# Reading the interface between a minibinder and a TnsA endonuclease domain

Target sequence: MAKSKYVLTEKQIIKRISEGRGAGRLSGYKPWLYVNEAPSEGRSQRVYSHLTGRIHHVLSDLEFAVFLLLDHNPAVTDIREQFPLNRDDTLNISKDGQLWHPSQGGVNLVMSSDFLVSTASKTQPKFAIQAKYSKDLKDPRTIEKLEIERRYWQLKRIPWFLVTDKEIGDAANLLI

Starting binder sequence: NKVRIMFVLMKRLPDKNGMQEYQALFTYDGEVFSVSVEVPEDASDEEIKRLLKEKIKEVIKKR

Modelled complex:
Amino acid sequence: MAKSKYVLTEKQIIKRISEGRGAGRLSGYKPWLYVNEAPSEGRSQRVYSHLTGRIHHVLSDLEFAVFLLLDHNPAVTDIREQFPLNRDDTLNISKDGQLWHPSQGGVNLVMSSDFLVSTASKTQPKFAIQAKYSKDLKDPRTIEKLEIERRYWQLKRIPWFLVTDKEIGDAANLLI
Amino acid sequence: NKVRIMFVLMKRLPDKNGMQEYQALFTYDGEVFSVSVEVPEDASDEEIKRLLKEKIKEVIKKR
Repeated sequence: MAKSKYVLTEKQIIKRISEGRGAGRLSGYKPWLYVNEAPSEGRSQRVYSHLTGRIHHVLSDLEFAVFLLLDHNPAVTDIREQFPLNRDDTLNISKDGQLWHPSQGGVNLVMSSDFLVSTASKTQPKFAIQAKYSKDLKDPRTIEKLEIERRYWQLKRIPWFLVTDKEIGDAANLLI
Repeated sequence: NKVRIMFVLMKRLPDKNGMQEYQALFTYDGEVFSVSVEVPEDASDEEIKRLLKEKIKEVIKKR
């Protein structure tokens, strides 16, 4: 299985959308990527959640750590991992902001957020999270893609947060 | 009533003034909140945490 060959064609993207990837909630949610559809670099895991009643697909140790924090927070009511962004919207954002949209082989890729989170909070019923290792934030291309994602959620009026490996350990130390 | 924090770093590209934005996401009394601080690029982790704690305390006082 060639890990560098998981680039989808336009026809395959349309098929995934038609099959309901990114749709549903709780046990009916289908992520954009399953563990077996991503490159084997990094540690991918299947993790069961009693909250959602299903197996979740996390693609790195950092995503797993974020998932556990979300799954154990009493305010969280759903966790939709590998959540695909609407491609027309990310393309328009990229054009308007003069940002390079991810593409390969002439195909514009579907971007995703690591998690779209639902909560019991009336003031913040949803938020999105992207996880990145802090070392990767030194790459201007990574920052450029994150800016597309940030603008996407801004237009949806859903708060978006970036979490790194540095912050995962600090959360427990901010008790008041 | 305890603050339960999911500490979140959001690294916005520095603006023309060399400022970055940091955020904390937290739960308190069954609700989810976030706070932000803008700091210079060279701000220490300790100062960022101190400023975020102050913002969190402001939100809690209004509750």

The target is a TnsA endonuclease N-terminal domain-containing protein from Gammaproteobacteria, and the binder is a 63-residue minibinder. All structures and binding outcomes here come from computation, not from measurement.

The site includes target strands carrying Phe127 and Phe161, a helical stretch around Asp170, and a tail ending in Leu174, Leu175 and Ile176. The binder meets it with three strands and a helix. Each step alters the incumbent, the best design so far, and its substitutions are kept only if the result is predicted to be better.

## The loop and helix flanking the first strand

The first step changes binder arginine 12 to methionine, in the loop after the first strand, and aspartate 45 to lysine, in the helix. Neither original residue has a steady contact with the target. The pair is predicted to be advantageous, and this design becomes the incumbent.

Met12 rests against target Leu137, Ile143 and Leu162, a greasy patch suited to a flexible nonpolar side chain. Lys45 forms a salt bridge with target Asp170 and a hydrogen bond to the backbone of target Lys166. Both changes make chemical sense, but this step cannot divide the credit.

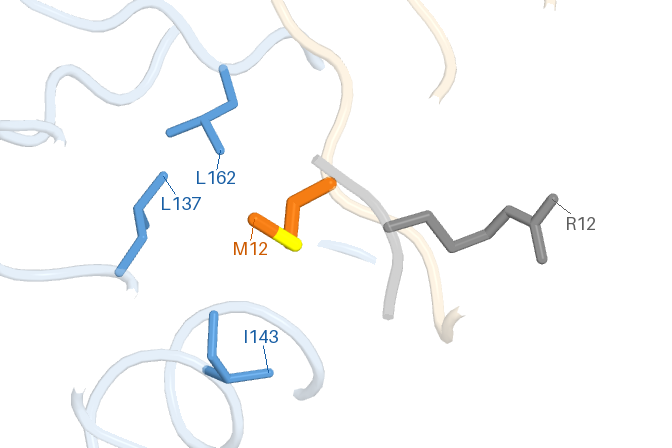
Binder arginine 12 to methionine near target Leu137, Ile143 and Leu162, with the old side chain gray, the new one orange and target residues blue. These views use one predicted model apiece and draw its polar contacts as dashes; the text follows the consensus of the predictions, so the two can differ.

## The first strand and its neighbors

Binder phenylalanine 7 to isoleucine alters a first-strand residue that nestles among target Val66, Leu69, Leu70, Ile129 and Ile168. The prediction is that this is damaging. Ile7 only grazes target Val163 and Ala171, and binder Met12 loses touch with Ile143 and Leu162. A shorter, branched side chain probably cannot reach as far into the pocket as the ring does.

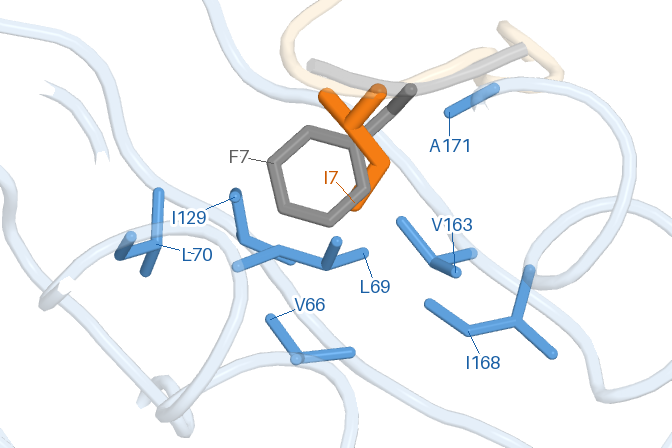
Binder phenylalanine 7 to isoleucine, with target Val66, Leu69, Leu70, Ile129, Val163, Ile168 and Ala171.

Further along the strand, methionine 10 to tryptophan replaces a binder residue whose backbone hydrogen-bonds to that of target Leu162. This is predicted to be severely damaging. Trp10 lies against target Glu167, and the backbone bond is gone. The bulky ring may keep the two strands from pairing.

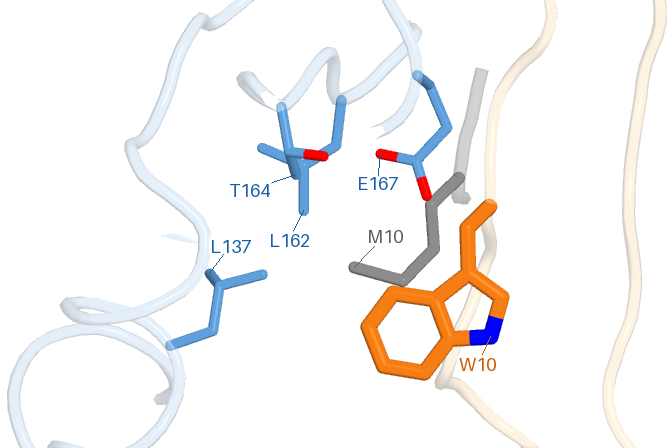
Binder methionine 10 to tryptophan, with target Leu137, Leu162, Thr164 and Glu167.

The next step combines methionine 6 to tryptophan with glutamate 31 to tyrosine. Binder Met6 touches target Asn73 and Phe127, while Glu31, on the third strand, hydrogen-bonds to the target loop from Ser121 to Thr123. Together they are predicted to be very damaging, and the binder can no longer be placed reliably. Crowding at position 6 or lost hydrogen bonds at position 31 could be responsible.

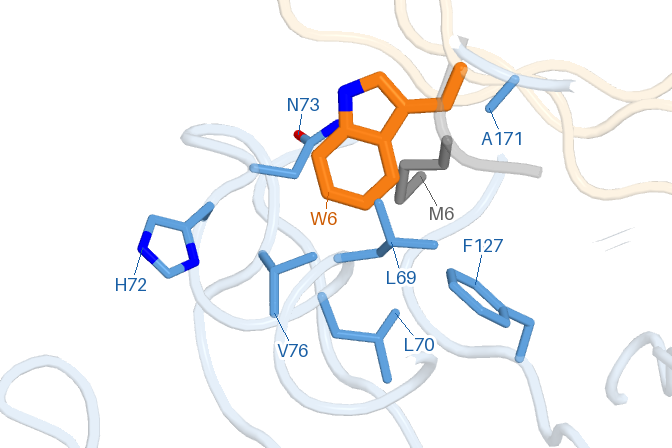
Binder methionine 6 to tryptophan, laid onto the earlier design's pose, near target Leu69, Leu70, Asn73, Val76 and Phe127.

## The target's tail and the pocket around Ile129

In the binder helix, lysine 53 to glutamate reverses the charge of a residue that lies along target Leu175 and Ile176 and hydrogen-bonds to the Leu175 backbone. The reversal is predicted to be damaging. Glu53 still touches the tail, at Leu174 and Ile176, but the hydrogen bond disappears, as does the salt bridge from binder Lys49 to target Asp170. Lysine can donate a hydrogen bond to a backbone carbonyl and glutamate cannot, which may explain the loss.

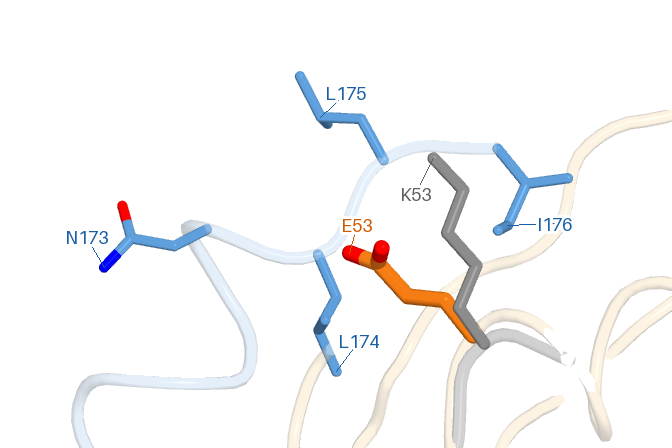
Binder lysine 53 to glutamate, with target Asn173, Leu174, Leu175 and Ile176.

Phenylalanine 7 to tyrosine is then paired with lysine 49 to arginine. Binder Phe7 occupies its nonpolar pocket, and Lys49 touches target Leu174 while forming a salt bridge with Asp170. The combination is predicted to be strongly damaging.

Tyr7 keeps much of the packing and hydrogen-bonds to the backbone of target Val66, while Arg49 keeps the salt bridge but leaves Leu174. Burying a hydroxyl may cost more than its new bond repays, although neither substitution can be blamed alone.

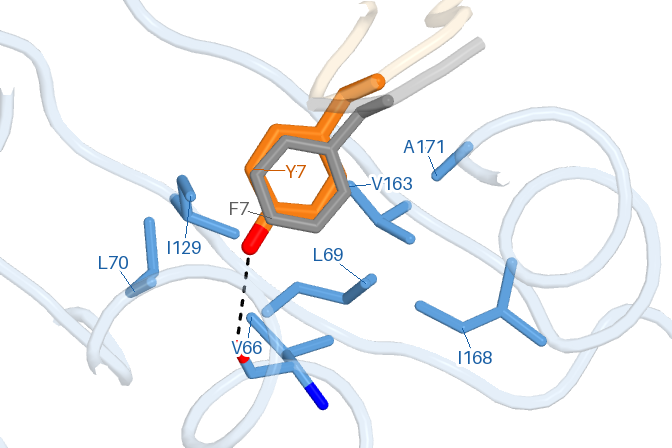
Binder phenylalanine 7 to tyrosine, with target Val66, Leu69, Leu70, Ile129, Val163, Ile168 and Ala171.

## Along the first strand

Binder arginine 4 to glutamate changes a residue that leans on target Pro74. It is predicted to be tolerated, with no clear gain or loss, so the incumbent stays. Glu4 only brushes the proline, suggesting that this contact contributes little.

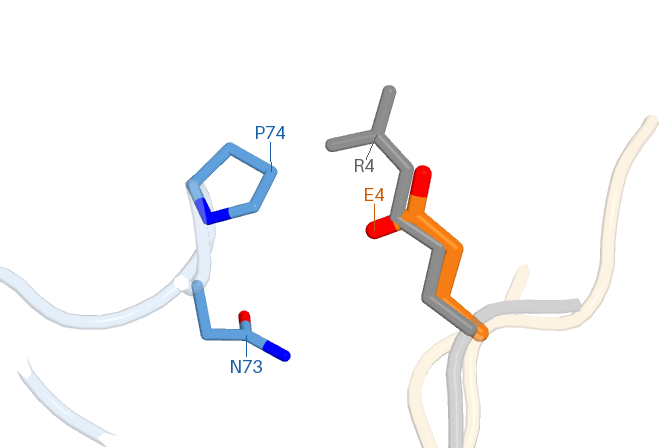
Binder arginine 4 to glutamate, with target Asn73 and Pro74.

Valine 8 to leucine lengthens a binder side chain that touches target Asp170 and Leu174. This too is predicted to be tolerated, essentially neutral, and it is not kept. Leu8 touches Asp170 but not Leu174. The position seems to accept either aliphatic shape.

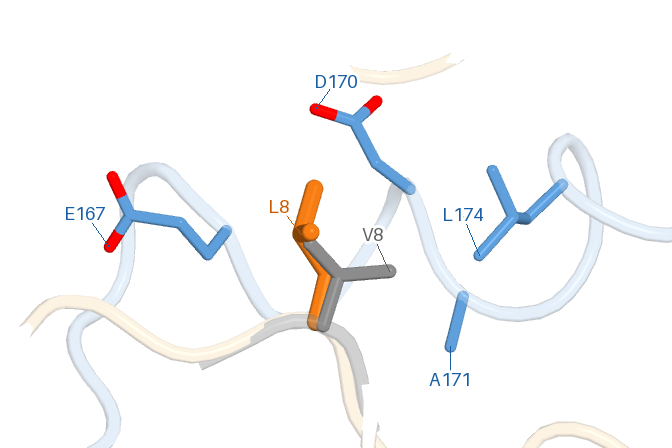
Binder valine 8 to leucine, with target Glu167, Asp170, Ala171 and Leu174.

Next door, binder leucine 9 to glutamine replaces a residue that sits against target Phe161 and Val163. The predicted effect is severely damaging, and no dependable bound arrangement emerges. A polar amide would probably lack hydrogen-bond partners against these nonpolar side chains.

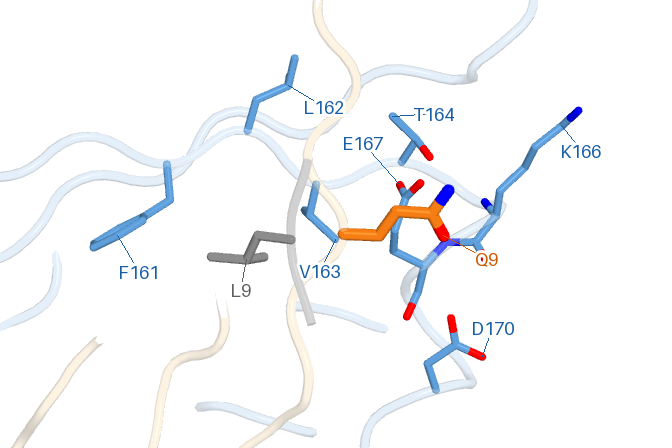
Binder leucine 9 to glutamine, laid onto the earlier design's pose, near target Phe161, Leu162, Val163 and Glu167.

Another step makes leucine 9 to phenylalanine together with glycine 30 to glutamate. Binder Leu9 has the contacts just described, and Gly30, in a loop, only skims target Ala120 and Ser121. These are predicted to be damaging.

Phe9 touches target Phe161, Leu162 and Val163, binder Val8 loses its contact with Asp170, and Glu30 remains as marginal as the glycine. The ring may be too large, or the loop may need glycine's flexibility. Either way, touching more of the target does not guarantee a better prediction.

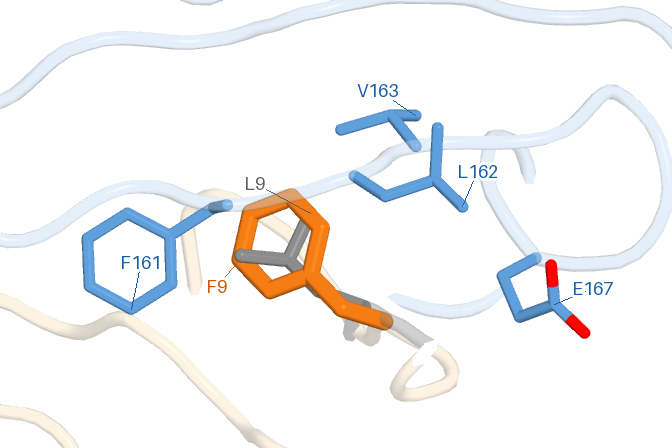
Binder leucine 9 to phenylalanine, with target Phe161, Leu162, Val163 and Glu167.

## The surface from Phe161 to Asp170

Binder lysine 45 to aspartate restores the starting residue while leaving Met12 in place. Lys45 bonds to target Asp170 and the backbone of Lys166. The reversion is predicted to be highly damaging. Asp45 finds no steady partner, and distant hydrogen bonds from binder Glu31 and Val32 to the target loop are also lost. This isolates Lys45 as important, probably because its amine suits both an acid and a backbone carbonyl.

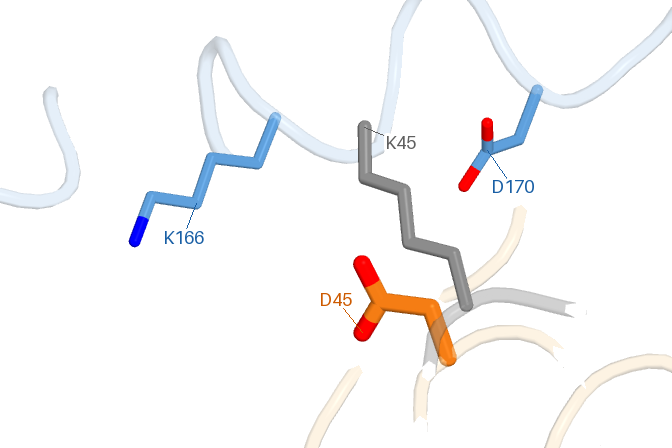
Binder lysine 45 to aspartate, with target Lys166 and Asp170.

Binder leucine 9 to alanine trims the side chain lying against target Phe161 and Val163. It is predicted to be strongly advantageous, and the design becomes the new incumbent.

Ala9 touches only Phe161, but its neighbors rearrange. Binder Phe7 leaves target Val66, Leu69 and Ile168 for the rings of Phe127 and Phe161, and binder Met6 gains Val76. Leucine may have been acting as a wedge, so that a methyl group lets the strand settle into a better fit. That reading agrees with the poor results for designs carrying glutamine or phenylalanine here.

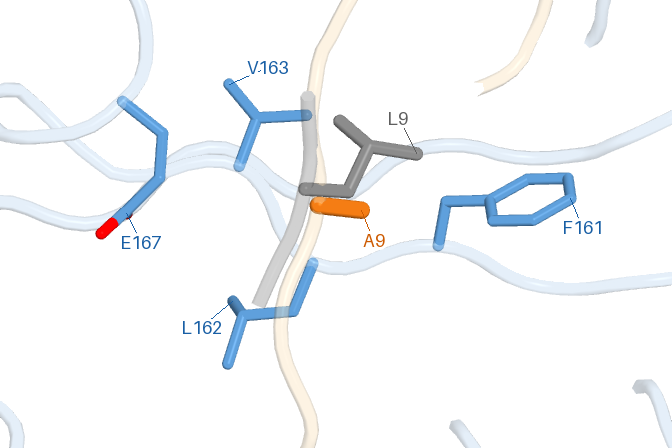
Binder leucine 9 to alanine, with target Phe161, Leu162, Val163 and Glu167.

## The second and third strands

Leucine 25 to phenylalanine and valine 32 to isoleucine enlarge two binder residues at once. Leu25, on the second strand, contacts target Phe127 and Phe161. Val32, on the third, contacts Thr119, Ser121 and Gln124, and its backbone hydrogen-bonds to Ser121. The pair is predicted to be very damaging, leaving the binder's position uncertain. Overfilling is a plausible cause, at either site or both.

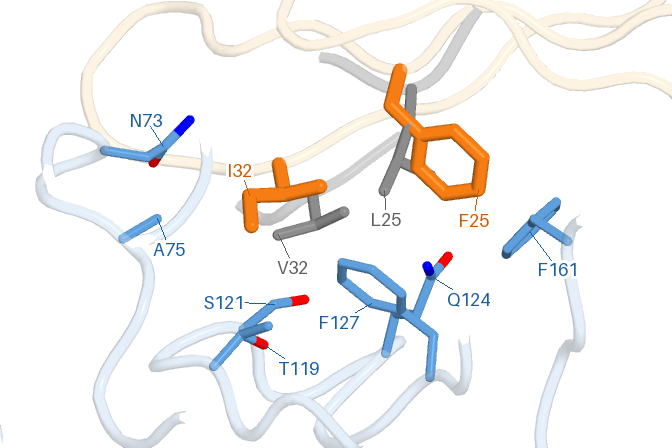
Binder leucine 25 to phenylalanine and valine 32 to isoleucine, near target Thr119, Ser121, Gln124, Phe127 and Phe161.

## Around Lys166 and Val163

Binder tyrosine 22 to phenylalanine now accompanies lysine 45 to aspartate. Tyr22, on the second strand, touches target Glu167, and in this incumbent Lys45 hydrogen-bonds to the Lys166 backbone. A strongly damaging effect is predicted. Phe22 keeps the Glu167 contact, whereas Asp45 puts a negative charge close to target Asp170. Given the earlier reversion, the aspartate is the likelier cause, though Phe22 is untested alone.

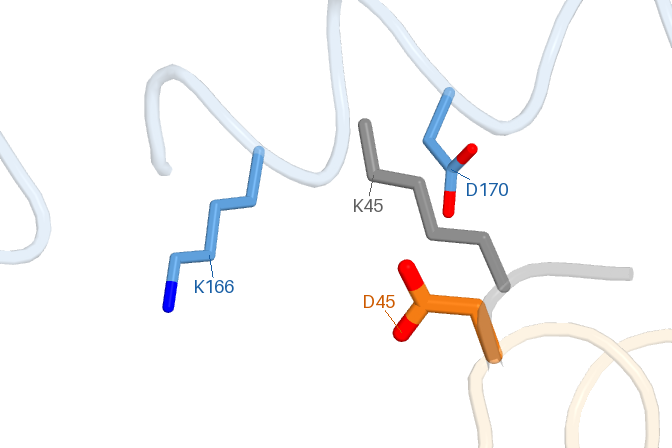
Binder lysine 45 to aspartate, shown with target Lys166 and Asp170.

On the binder's first strand, isoleucine 5 to valine comes with alanine 9 to valine. Ile5 rests on target Ala171 and Leu174, and Ala9 on Phe161. The two are predicted to be severely damaging.

Val5 keeps the same partners, and Val9 extends to target Leu162 and Val163. Binder Phe7 returns to Val66, Leu69 and Ile168, abandoning Phe127 and Phe161, and Met6 loses Val76. This reversal suggests that even valine is too big at position 9, although a cost from Val5 cannot be excluded.

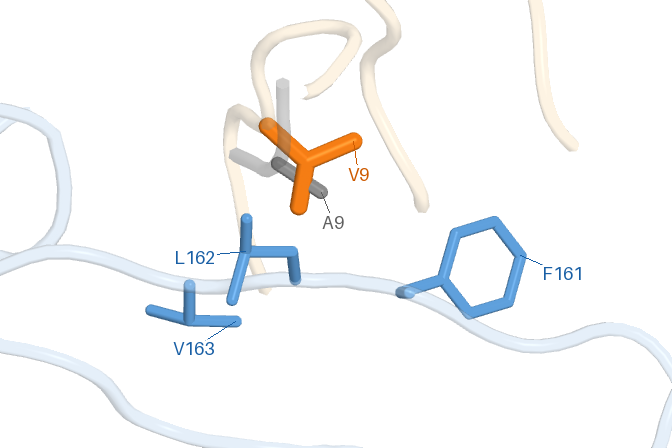
Binder alanine 9 to valine, with target Phe161, Leu162 and Val163.

Binder lysine 45 to leucine puts a nonpolar side chain in place of the one that hydrogen-bonds to the target Lys166 backbone. This is predicted to be highly damaging. Leu45 scarcely reaches Lys166 or Asp170, and binder Phe7 loses Phe161. Avoiding a negative charge is apparently not enough, and the position seems to need a long, positively charged hydrogen-bond donor.

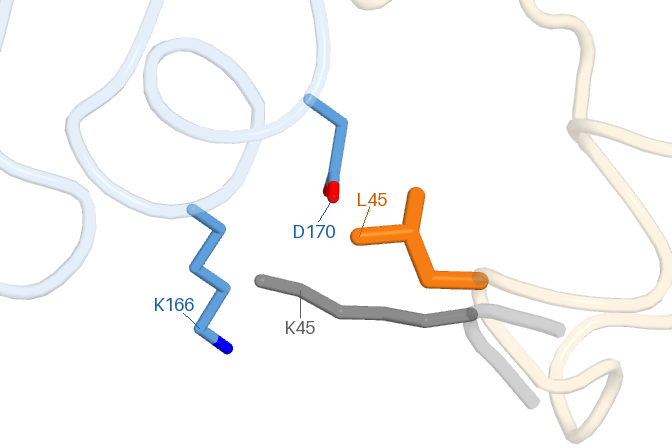
Binder lysine 45 to leucine, with target Lys166 and Asp170.

## The interface as a whole

The best design carries leucine 9 to alanine, arginine 12 to methionine and aspartate 45 to lysine. Its modelled interface is confident, and it is predicted to be strongly advantageous relative to the start.

Final binder sequence: NKVRIMFVAMKMLPDKNGMQEYQALFTYDGEVFSVSVEVPEDASKEEIKRLLKEKIKEVIKKR

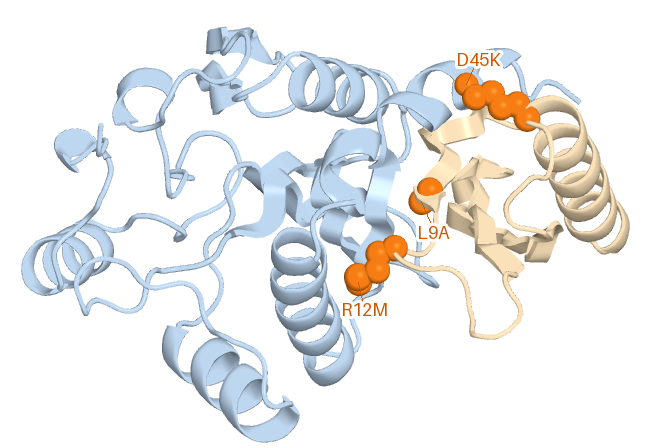
The whole final complex, with the target pale blue, the binder pale orange and side chains that differ from the start as orange spheres.

The predictions favor a closely fitted nonpolar core on the binder's first strand. Position 9 does best as alanine against target Phe161, and position 7 as phenylalanine among Phe127, Ile129, Phe161 and Val163. Binder Met10 pairs its backbone with target Leu162. Met12 covers Ile143 and Leu146, though its separate contribution is unknown.

On the binder helix, the predictions favor lysine at position 45, facing target Lys166 and Asp170, and lysine over glutamate at position 53, along the tail. Positions 4 and 8 appear more forgiving.

The predictions argue against larger or polar residues at binder position 9, isoleucine at 7, tryptophan at 10, and aspartate or leucine at 45. Designs with bulkier residues at 6 and 31, at 25 and 32, or at 7 and 49 also fare poorly, although those substitutions are tested only in pairs.